# Nanobody design against a bacterial transcriptional regulator

The target was a bacterial transcriptional regulator, possibly a single domain of it.

Target sequence: MANEICPVRDVIARISDKWSILSIYALGAYGKLRFSELIHKIDGISHRMLTVTLRNLEGDGYIKRTVYAEVPPRVDYELTELGRSLMQELSGIIGWAEKNGKEILAFRNKK

Starting nanobody, numbered sequentially along the chain: QVQLVESGGGLVQPGRSLRLSCAASGYTGEIRWAAWYRQAPGKQRELVASIIGSGKAFYADSVKGRFTISRDNGKNTVYLQMNSLKPEDTAVYYCNVNGTDYWGQGTQVTVSS

Structure prediction before any mutation:
Amino acid sequence: MANEICPVRDVIARISDKWSILSIYALGAYGKLRFSELIHKIDGISHRMLTVTLRNLEGDGYIKRTVYAEVPPRVDYELTELGRSLMQELSGIIGWAEKNGKEILAFRNKK
Amino acid sequence: QVQLVESGGGLVQPGRSLRLSCAASGYTGEIRWAAWYRQAPGKQRELVASIIGSGKAFYADSVKGRFTISRDNGKNTVYLQMNSLKPEDTAVYYCNVNGTDYWGQGTQVTVSS
Repeated sequence: MANEICPVRDVIARISDKWSILSIYALGAYGKLRFSELIHKIDGISHRMLTVTLRNLEGDGYIKRTVYAEVPPRVDYELTELGRSLMQELSGIIGWAEKNGKEILAFRNKK
Repeated sequence: QVQLVESGGGLVQPGRSLRLSCAASGYTGEIRWAAWYRQAPGKQRELVASIIGSGKAFYADSVKGRFTISRDNGKNTVYLQMNSLKPEDTAVYYCNVNGTDYWGQGTQVTVSS
């Protein structure tokens, strides 16, 4: 049984939720951000959901978390090289969605 | 092999403008994501502006309202218009396209009286 089938499904599943996509997008668009800044950039996300999302993204190597020895401690998040390559692919899909959104909504509203 | 060549830097007085260019050669796809970074002496490289395939642009708070990123799809070129320059904008500026690991030499921007 080839492992390439399982890794593809697993990779897609772990990044296909809106919070993961929006977190990668925000970090790609704005660069290094603190947790509180991500909350403001990602409309509707809860503190708990962002915590889980960032943990998963860090665990898969898409983002890195940097702790600065300040008082209080400063924590920044940013895309890794792998995360930036994912942002490139996601930016295409996001651009497509922006371009086609009105048509999609029109179809949805025909009912 | 992808090459990124930044140009347009220089020494200018505060309040003046510069326009940076980034030419991407050896790249066979279209630019779907691009960004300008800067690195001041003794500091880490920071993202200052980005643009995605739809043309939507994003900016660091420190440059918002003063810098404008743009892209010419036909020329594989990304630009950074820098207005109202401040001494704190002094840095080497680098571009990155499509999240590649390739970085050019950068272009030096120095803002001082």

All structures and binding outcomes here were predicted from models of the interface, and none was measured.

## Polar contacts from CDR3 and CDR1

The first mutant carried D101Q in CDR3, where the aspartate lay against the like-charged E81 of the target. It ranked about level with the starting design, which remained the template, the best design so far. Glutamine made only glancing contact with E81, so any relief from repulsion may have been offset by lost packing.

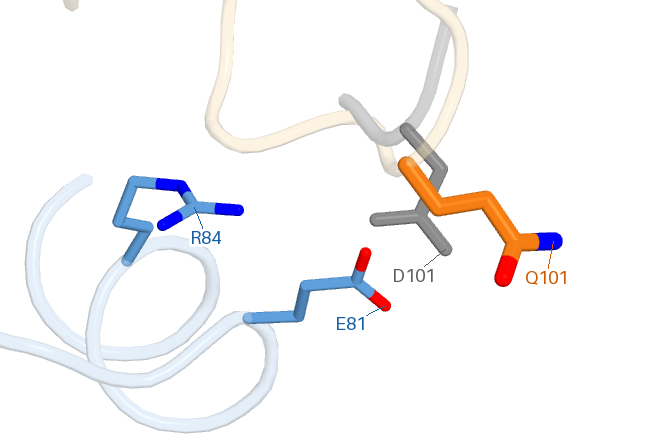
D101Q near target E81 and R84, with the old side chain in gray, the new one in orange and target residues in blue. Only one of the repeated predictions is pictured each time, with dashes for its possible hydrogen bonds; only those that persist from model to model count as bonds in the text.

R32Q changed a CDR1 arginine that formed a salt bridge with target E89 and a backbone hydrogen bond with target S91. Predicted affinity was essentially unchanged, and the template stayed. Glutamine kept the hydrogen bond but lost the salt bridge, suggesting that the charge pair contributed little.

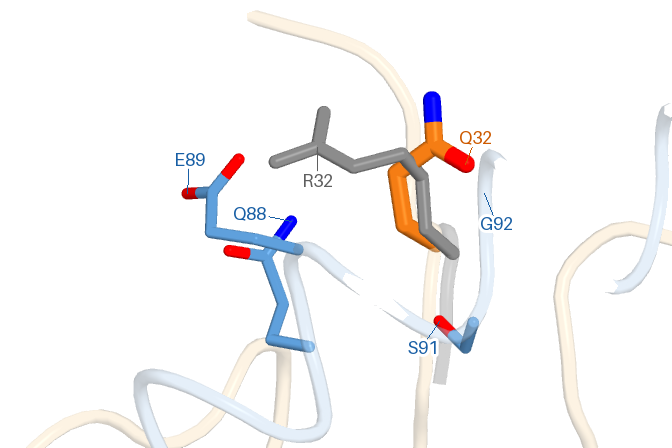
R32Q beside target Q88, E89 and S91.

## CDR2 around target Y25, A29 and Y30

S50G removed a CDR2 side chain that rested on target A29 and hydrogen-bonded to its backbone. The mutant ranked far worse, and the model could not place it reliably. Glycine has no hydroxyl and makes a chain more flexible, so it probably gave up a small but important anchor.

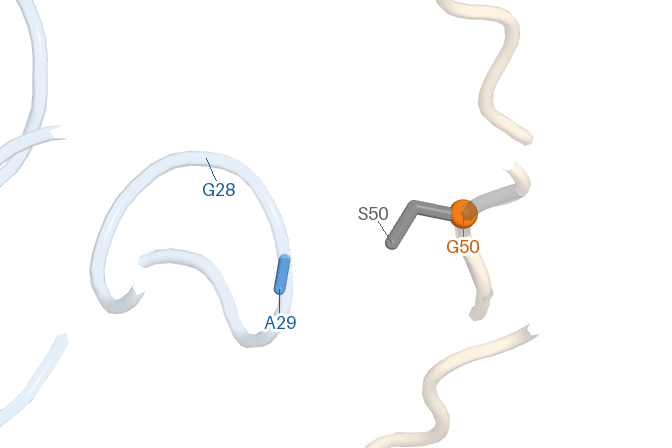
S50G laid onto the template's pose, near target G28 and A29.

R32T and S50F together replaced the arginine paired with target E89 and the serine bonded to A29. Predicted affinity decreased sharply, with no dependable binding geometry. A phenyl ring could crowd the target backbone where serine fitted, though the effects of the two mutations could not be separated.

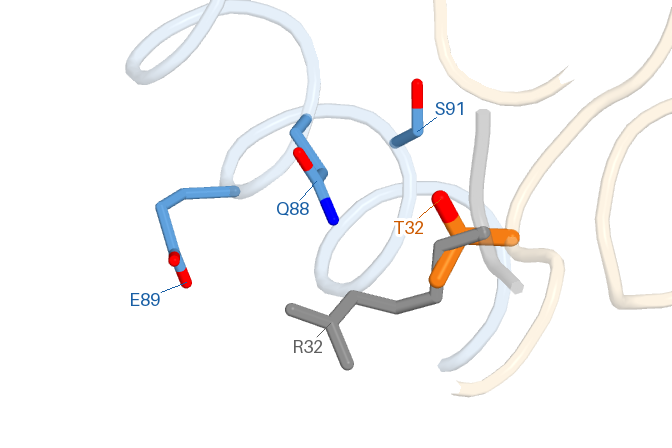
R32T, from the double mutant, beside target Q88, E89 and S91.

F58V altered the CDR2 phenylalanine that lay against target Y25, A29 and Y30. This mutant ranked lower than the template, and its placement was uncertain. Valine is hydrophobic too, but is probably too short to cover a patch that includes two tyrosines.

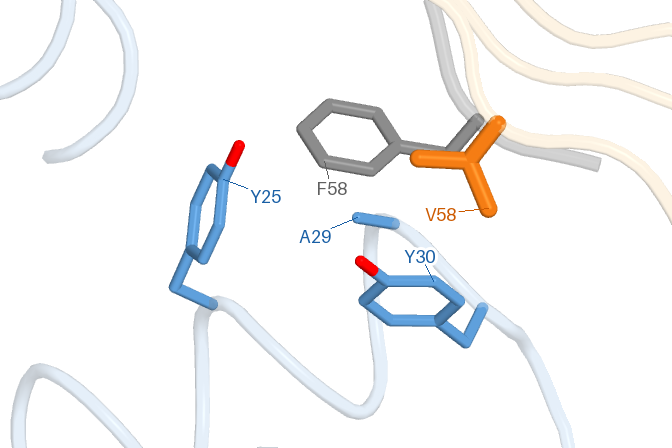
F58V with target Y25, A29 and Y30.

R32N was paired with F58L, changing both the partner of target E89 and the ring on the tyrosine patch. The pair was inferior by the score and yielded no trustworthy pose. As with valine, losing the flat aromatic face at 58 was a plausible cause, although R32N may have contributed.

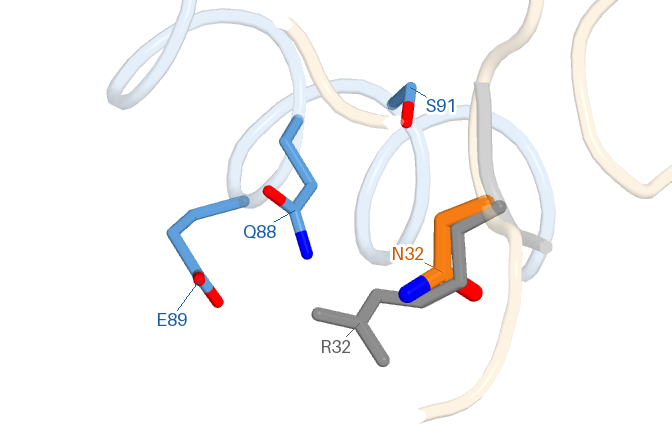
R32N, from the double mutant, laid onto the template's pose near target Q88, E89 and S91.

R32Y with S50N again changed the residues contacting target E89, S91 and A29. The combination was expected to reduce affinity greatly, and its contacts could not be assigned. Asparagine can form hydrogen bonds, but perhaps not within the space that suited serine. The tyrosine's share in the loss was unknown.

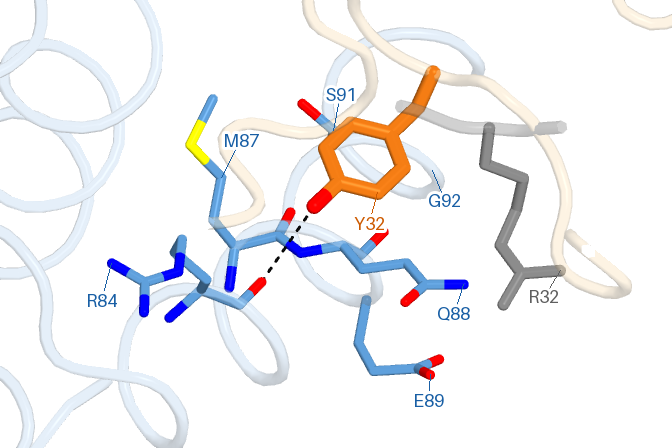
R32Y, from the double mutant, among target M87, Q88, E89 and S91.

I52R and G99A changed a CDR2 isoleucine that sat on target Y25 and S91, and a CDR3 glycine that only grazed target E81, R84, S85 and Q88. The mutant ranked far lower, without a settled pose. Burying a charge at a nonpolar contact could explain this, as could adding a methyl group where the loop needed glycine.

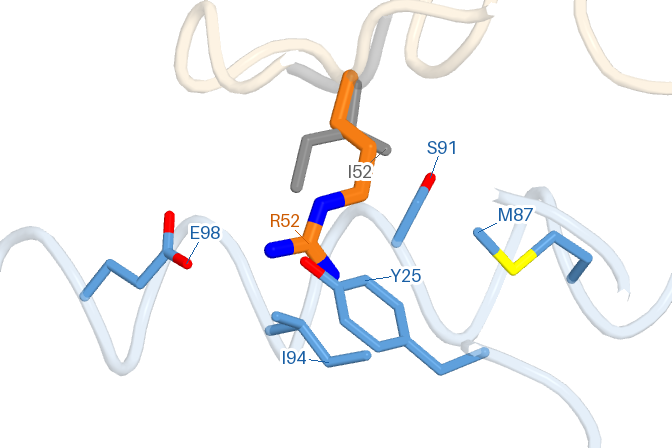
I52R, from the double mutant, laid onto the template's pose near target Y25, M87 and S91.

S50L and S54P replaced the CDR2 serines that hydrogen-bonded to the target's A29 backbone and to its E98. Predicted affinity fell steeply, and no reliable complex emerged. Both hydroxyls were gone, leucine added bulk and proline may have distorted the loop, so neither mutation could be singled out.

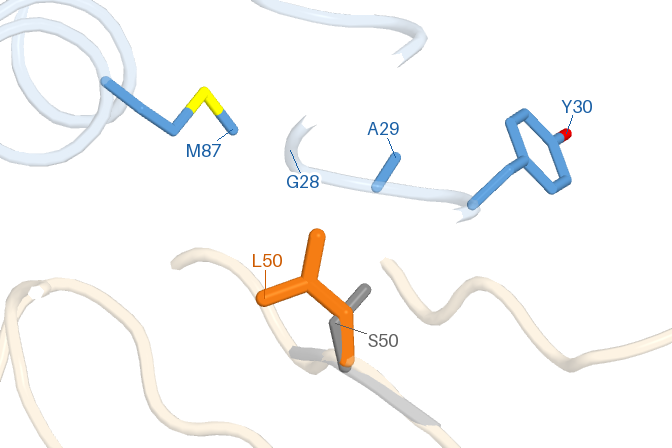
S50L, from the double mutant, laid onto the template's pose near target G28, A29 and Y30.

I52F, on its own, put an aromatic ring in place of the isoleucine touching target Y25 and S91. It ranked better and became the template. Phenylalanine kept both contacts and also reached target A29 and M87. Binder W33 gained a hydrogen bond to the target's G28 backbone, while binder R32 lost its bond to S91. The ring probably filled this largely nonpolar site more completely.

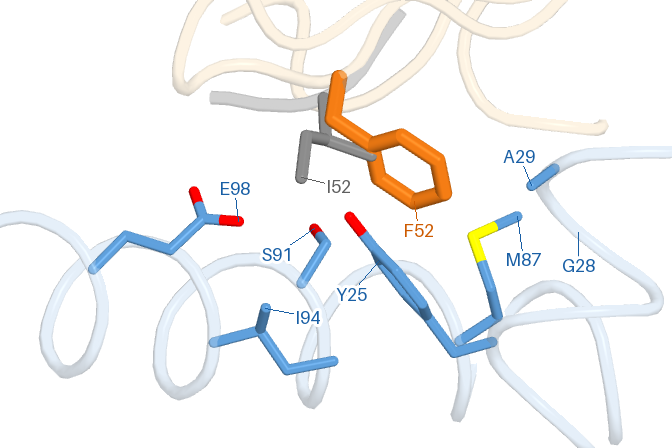
I52F among target Y25, A29, M87 and S91.

## CDR1 and CDR3 along target R84 to E89

In the new template, binder R32 lay on target Q88 and paired with E89, and binder G99 made a backbone hydrogen bond with target R84. R32N and G99L changed both. The mutant was far inferior by the score and could not be positioned with confidence. A side chain at 99 might obstruct the close approach to this helix, which would also fit G99A, but neither was tested alone.

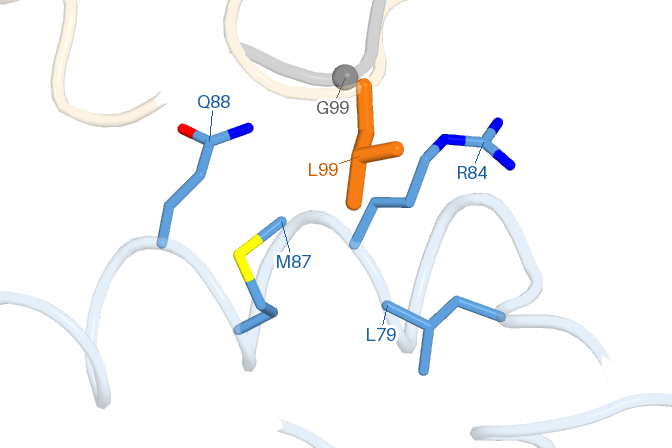
G99L, from the double mutant, laid onto the template's pose near target R84, M87 and Q88.

## Position 52 and the contacts with target E98 and Q88

F52T exchanged the ring touching target Y25, A29, M87 and S91 for a small polar side chain. It ranked far worse, leaving the binding geometry unresolved. Threonine likely left much of the site empty.

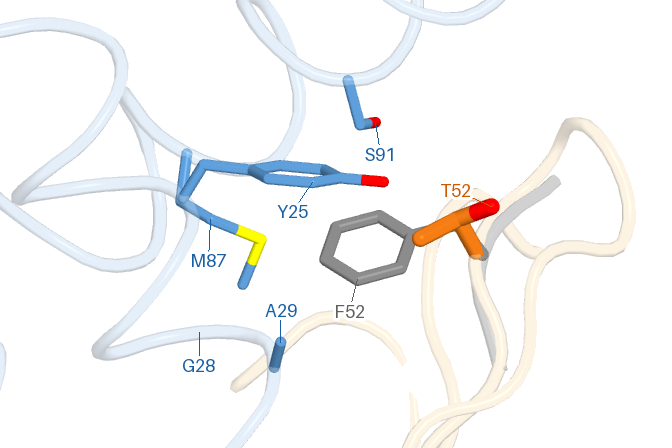
F52T laid onto the template's pose, near target Y25, A29, M87 and S91.

F52Y added a hydroxyl to the same ring. Predicted affinity decreased, though less than with threonine, and the pose was again uncertain. The ring may still have suited the site, while the hydroxyl lacked either room or a hydrogen-bonding partner.

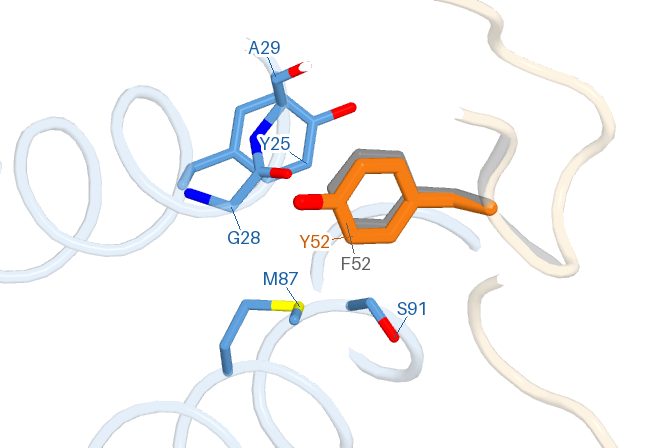
F52Y with target Y25, A29, M87 and S91.

K56R and T100K changed a CDR2 lysine that formed a salt bridge with target E98 and a CDR3 threonine with no persistent target contact. Together they were expected to enhance affinity, and both entered the template. R56 kept the salt bridge and also packed against E98. K100 found no lasting partner, but the like-charge contact between binder D101 and target E81 disappeared. Arginine's broader charged group or the extra positive charge in CDR3 could each have helped.

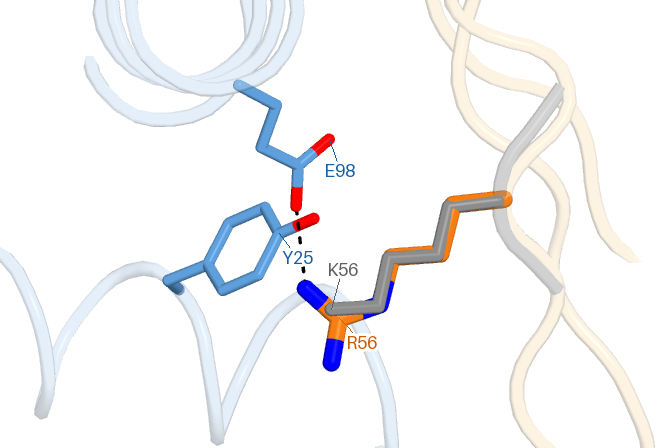
K56R, from the double mutant, beside target Y25 and E98.

F52R placed a long, charged side chain where the ring met target Y25, A29, M87 and S91. The mutant ranked far below the template and gave no credible pose. With no accompanying mutation this time, the result supported the idea that this site tolerates a buried positive charge poorly.

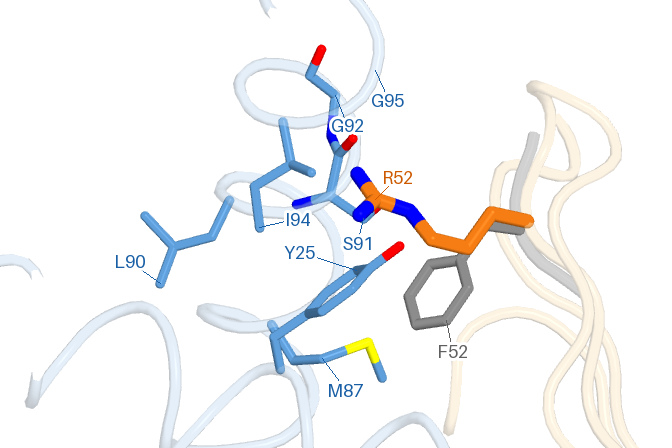
F52R laid onto the template's pose, near target Y25, M87, S91 and I94.

F52L substituted an aliphatic side chain for the ring at those same contacts. Predicted affinity dropped substantially, and the model did not settle on a placement. Hydrophobicity alone seemed insufficient, with the ring's size and shape likely mattering too.

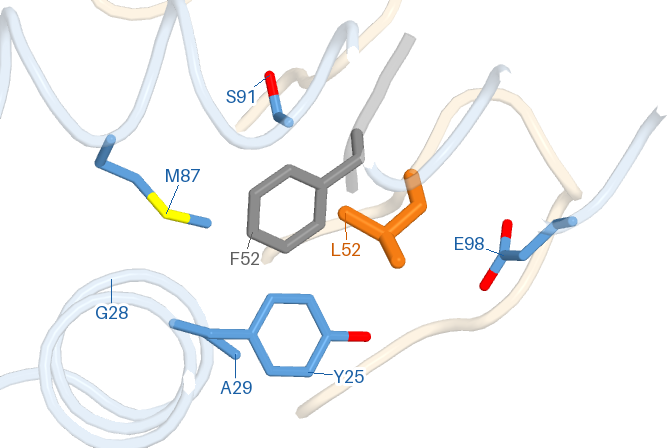
F52L with target Y25, A29, M87 and S91.

N98S shortened a CDR3 asparagine that lay against target Q88 and shared a backbone hydrogen bond with it. The mutant ranked higher and was adopted as the template. Serine kept the bond without the packing. Binder K100 now rested on target E81, and binder D101 gained a backbone hydrogen bond with E81, although their like charges came close again. A salt bridge between binder D61 and target K41 was lost. The smaller side chain may have let CDR3 settle more closely against the helix.

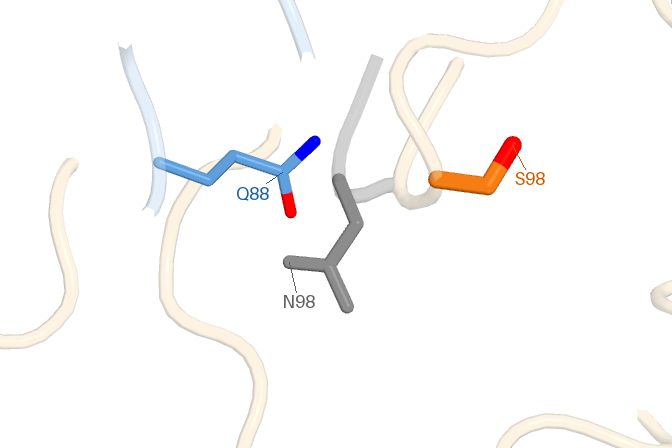
N98S beside target Q88.

F52L was then tested on this updated template, where the ring still touched target Y25, A29, M87 and S91. It ranked far worse. Leucine held Y25 and S91 but lost A29 and M87, and binder K100 slipped off target E81. New hydrogen bonds from binder Y27, R32 and R56 to target Q88, S91 and Y25, respectively, apparently did not make up for the lost packing.

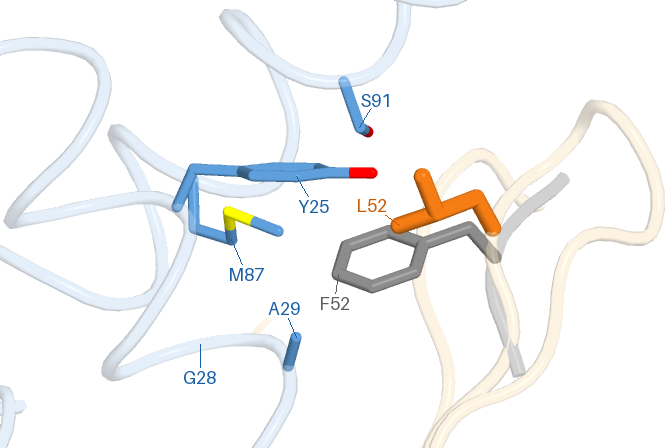
F52L in the template carrying S98, with target Y25, A29, M87 and S91.

F52I restored the starting residue in place of that ring. The reversion was expected to reduce affinity greatly. Like leucine, isoleucine reached only target Y25 and S91. Binder Y27, E30 and R32 gained hydrogen bonds with target Q88, while binder S98 lost its own. Here too, packing against A29 and M87 seemed to matter more than additional polar contacts.

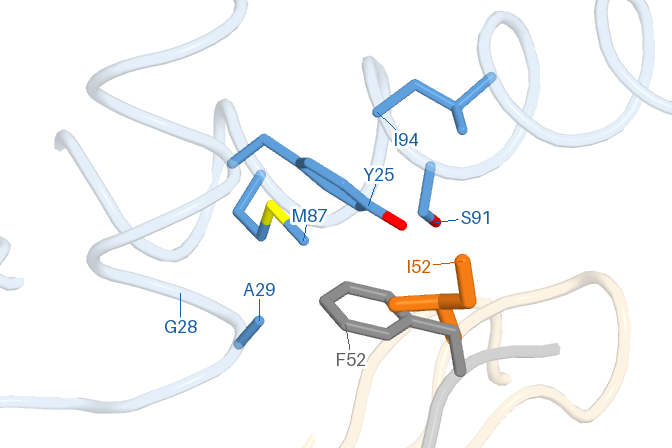
F52I with target Y25, A29, M87 and S91.

## The interface as a whole

The best design carried I52F, K56R, N98S and T100K. It ranked far better than the starting nanobody, and its interface was predicted with confidence.

Final sequence: QVQLVESGGGLVQPGRSLRLSCAASGYTGEIRWAAWYRQAPGKQRELVASIFGSGRAFYADSVKGRFTISRDNGKNTVYLQMNSLKPEDTAVYYCNVSGKDYWGQGTQVTVSS

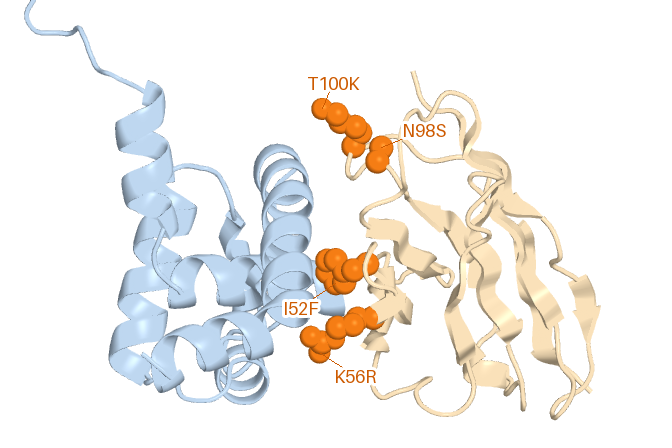
The final complex, with the target in pale blue, the binder in pale orange and the side chains that differ from the start as orange spheres.

The predictions favored a binder centered on CDR2. Position 52 called for phenylalanine, spanning target Y25, A29, M87 and S91, and aliphatic, polar and charged alternatives, even tyrosine, ranked lower. Position 58 also favored phenylalanine, against target Y25, A29 and Y30. Position 50 favored serine, whose small hydroxyl reached the A29 backbone. Glycine there was very costly, as was every double mutant with a larger residue.

Around this core, the models favored a positive charge at 56 facing target E98, serine at 98 next to target Q88 and, less certainly, glycine at 99 next to target R84. Arginine at 56 and lysine at 100 were supported only as a pair. Binder positions 32 and 101 each accepted glutamine with little predicted change. Binder W33, Q44 and L47 also contacted the target but were never varied.

The predictions argued chiefly against shrinking either phenylalanine, putting charge at 52, replacing S50, or trading the packing at 52 for hydrogen bonds elsewhere.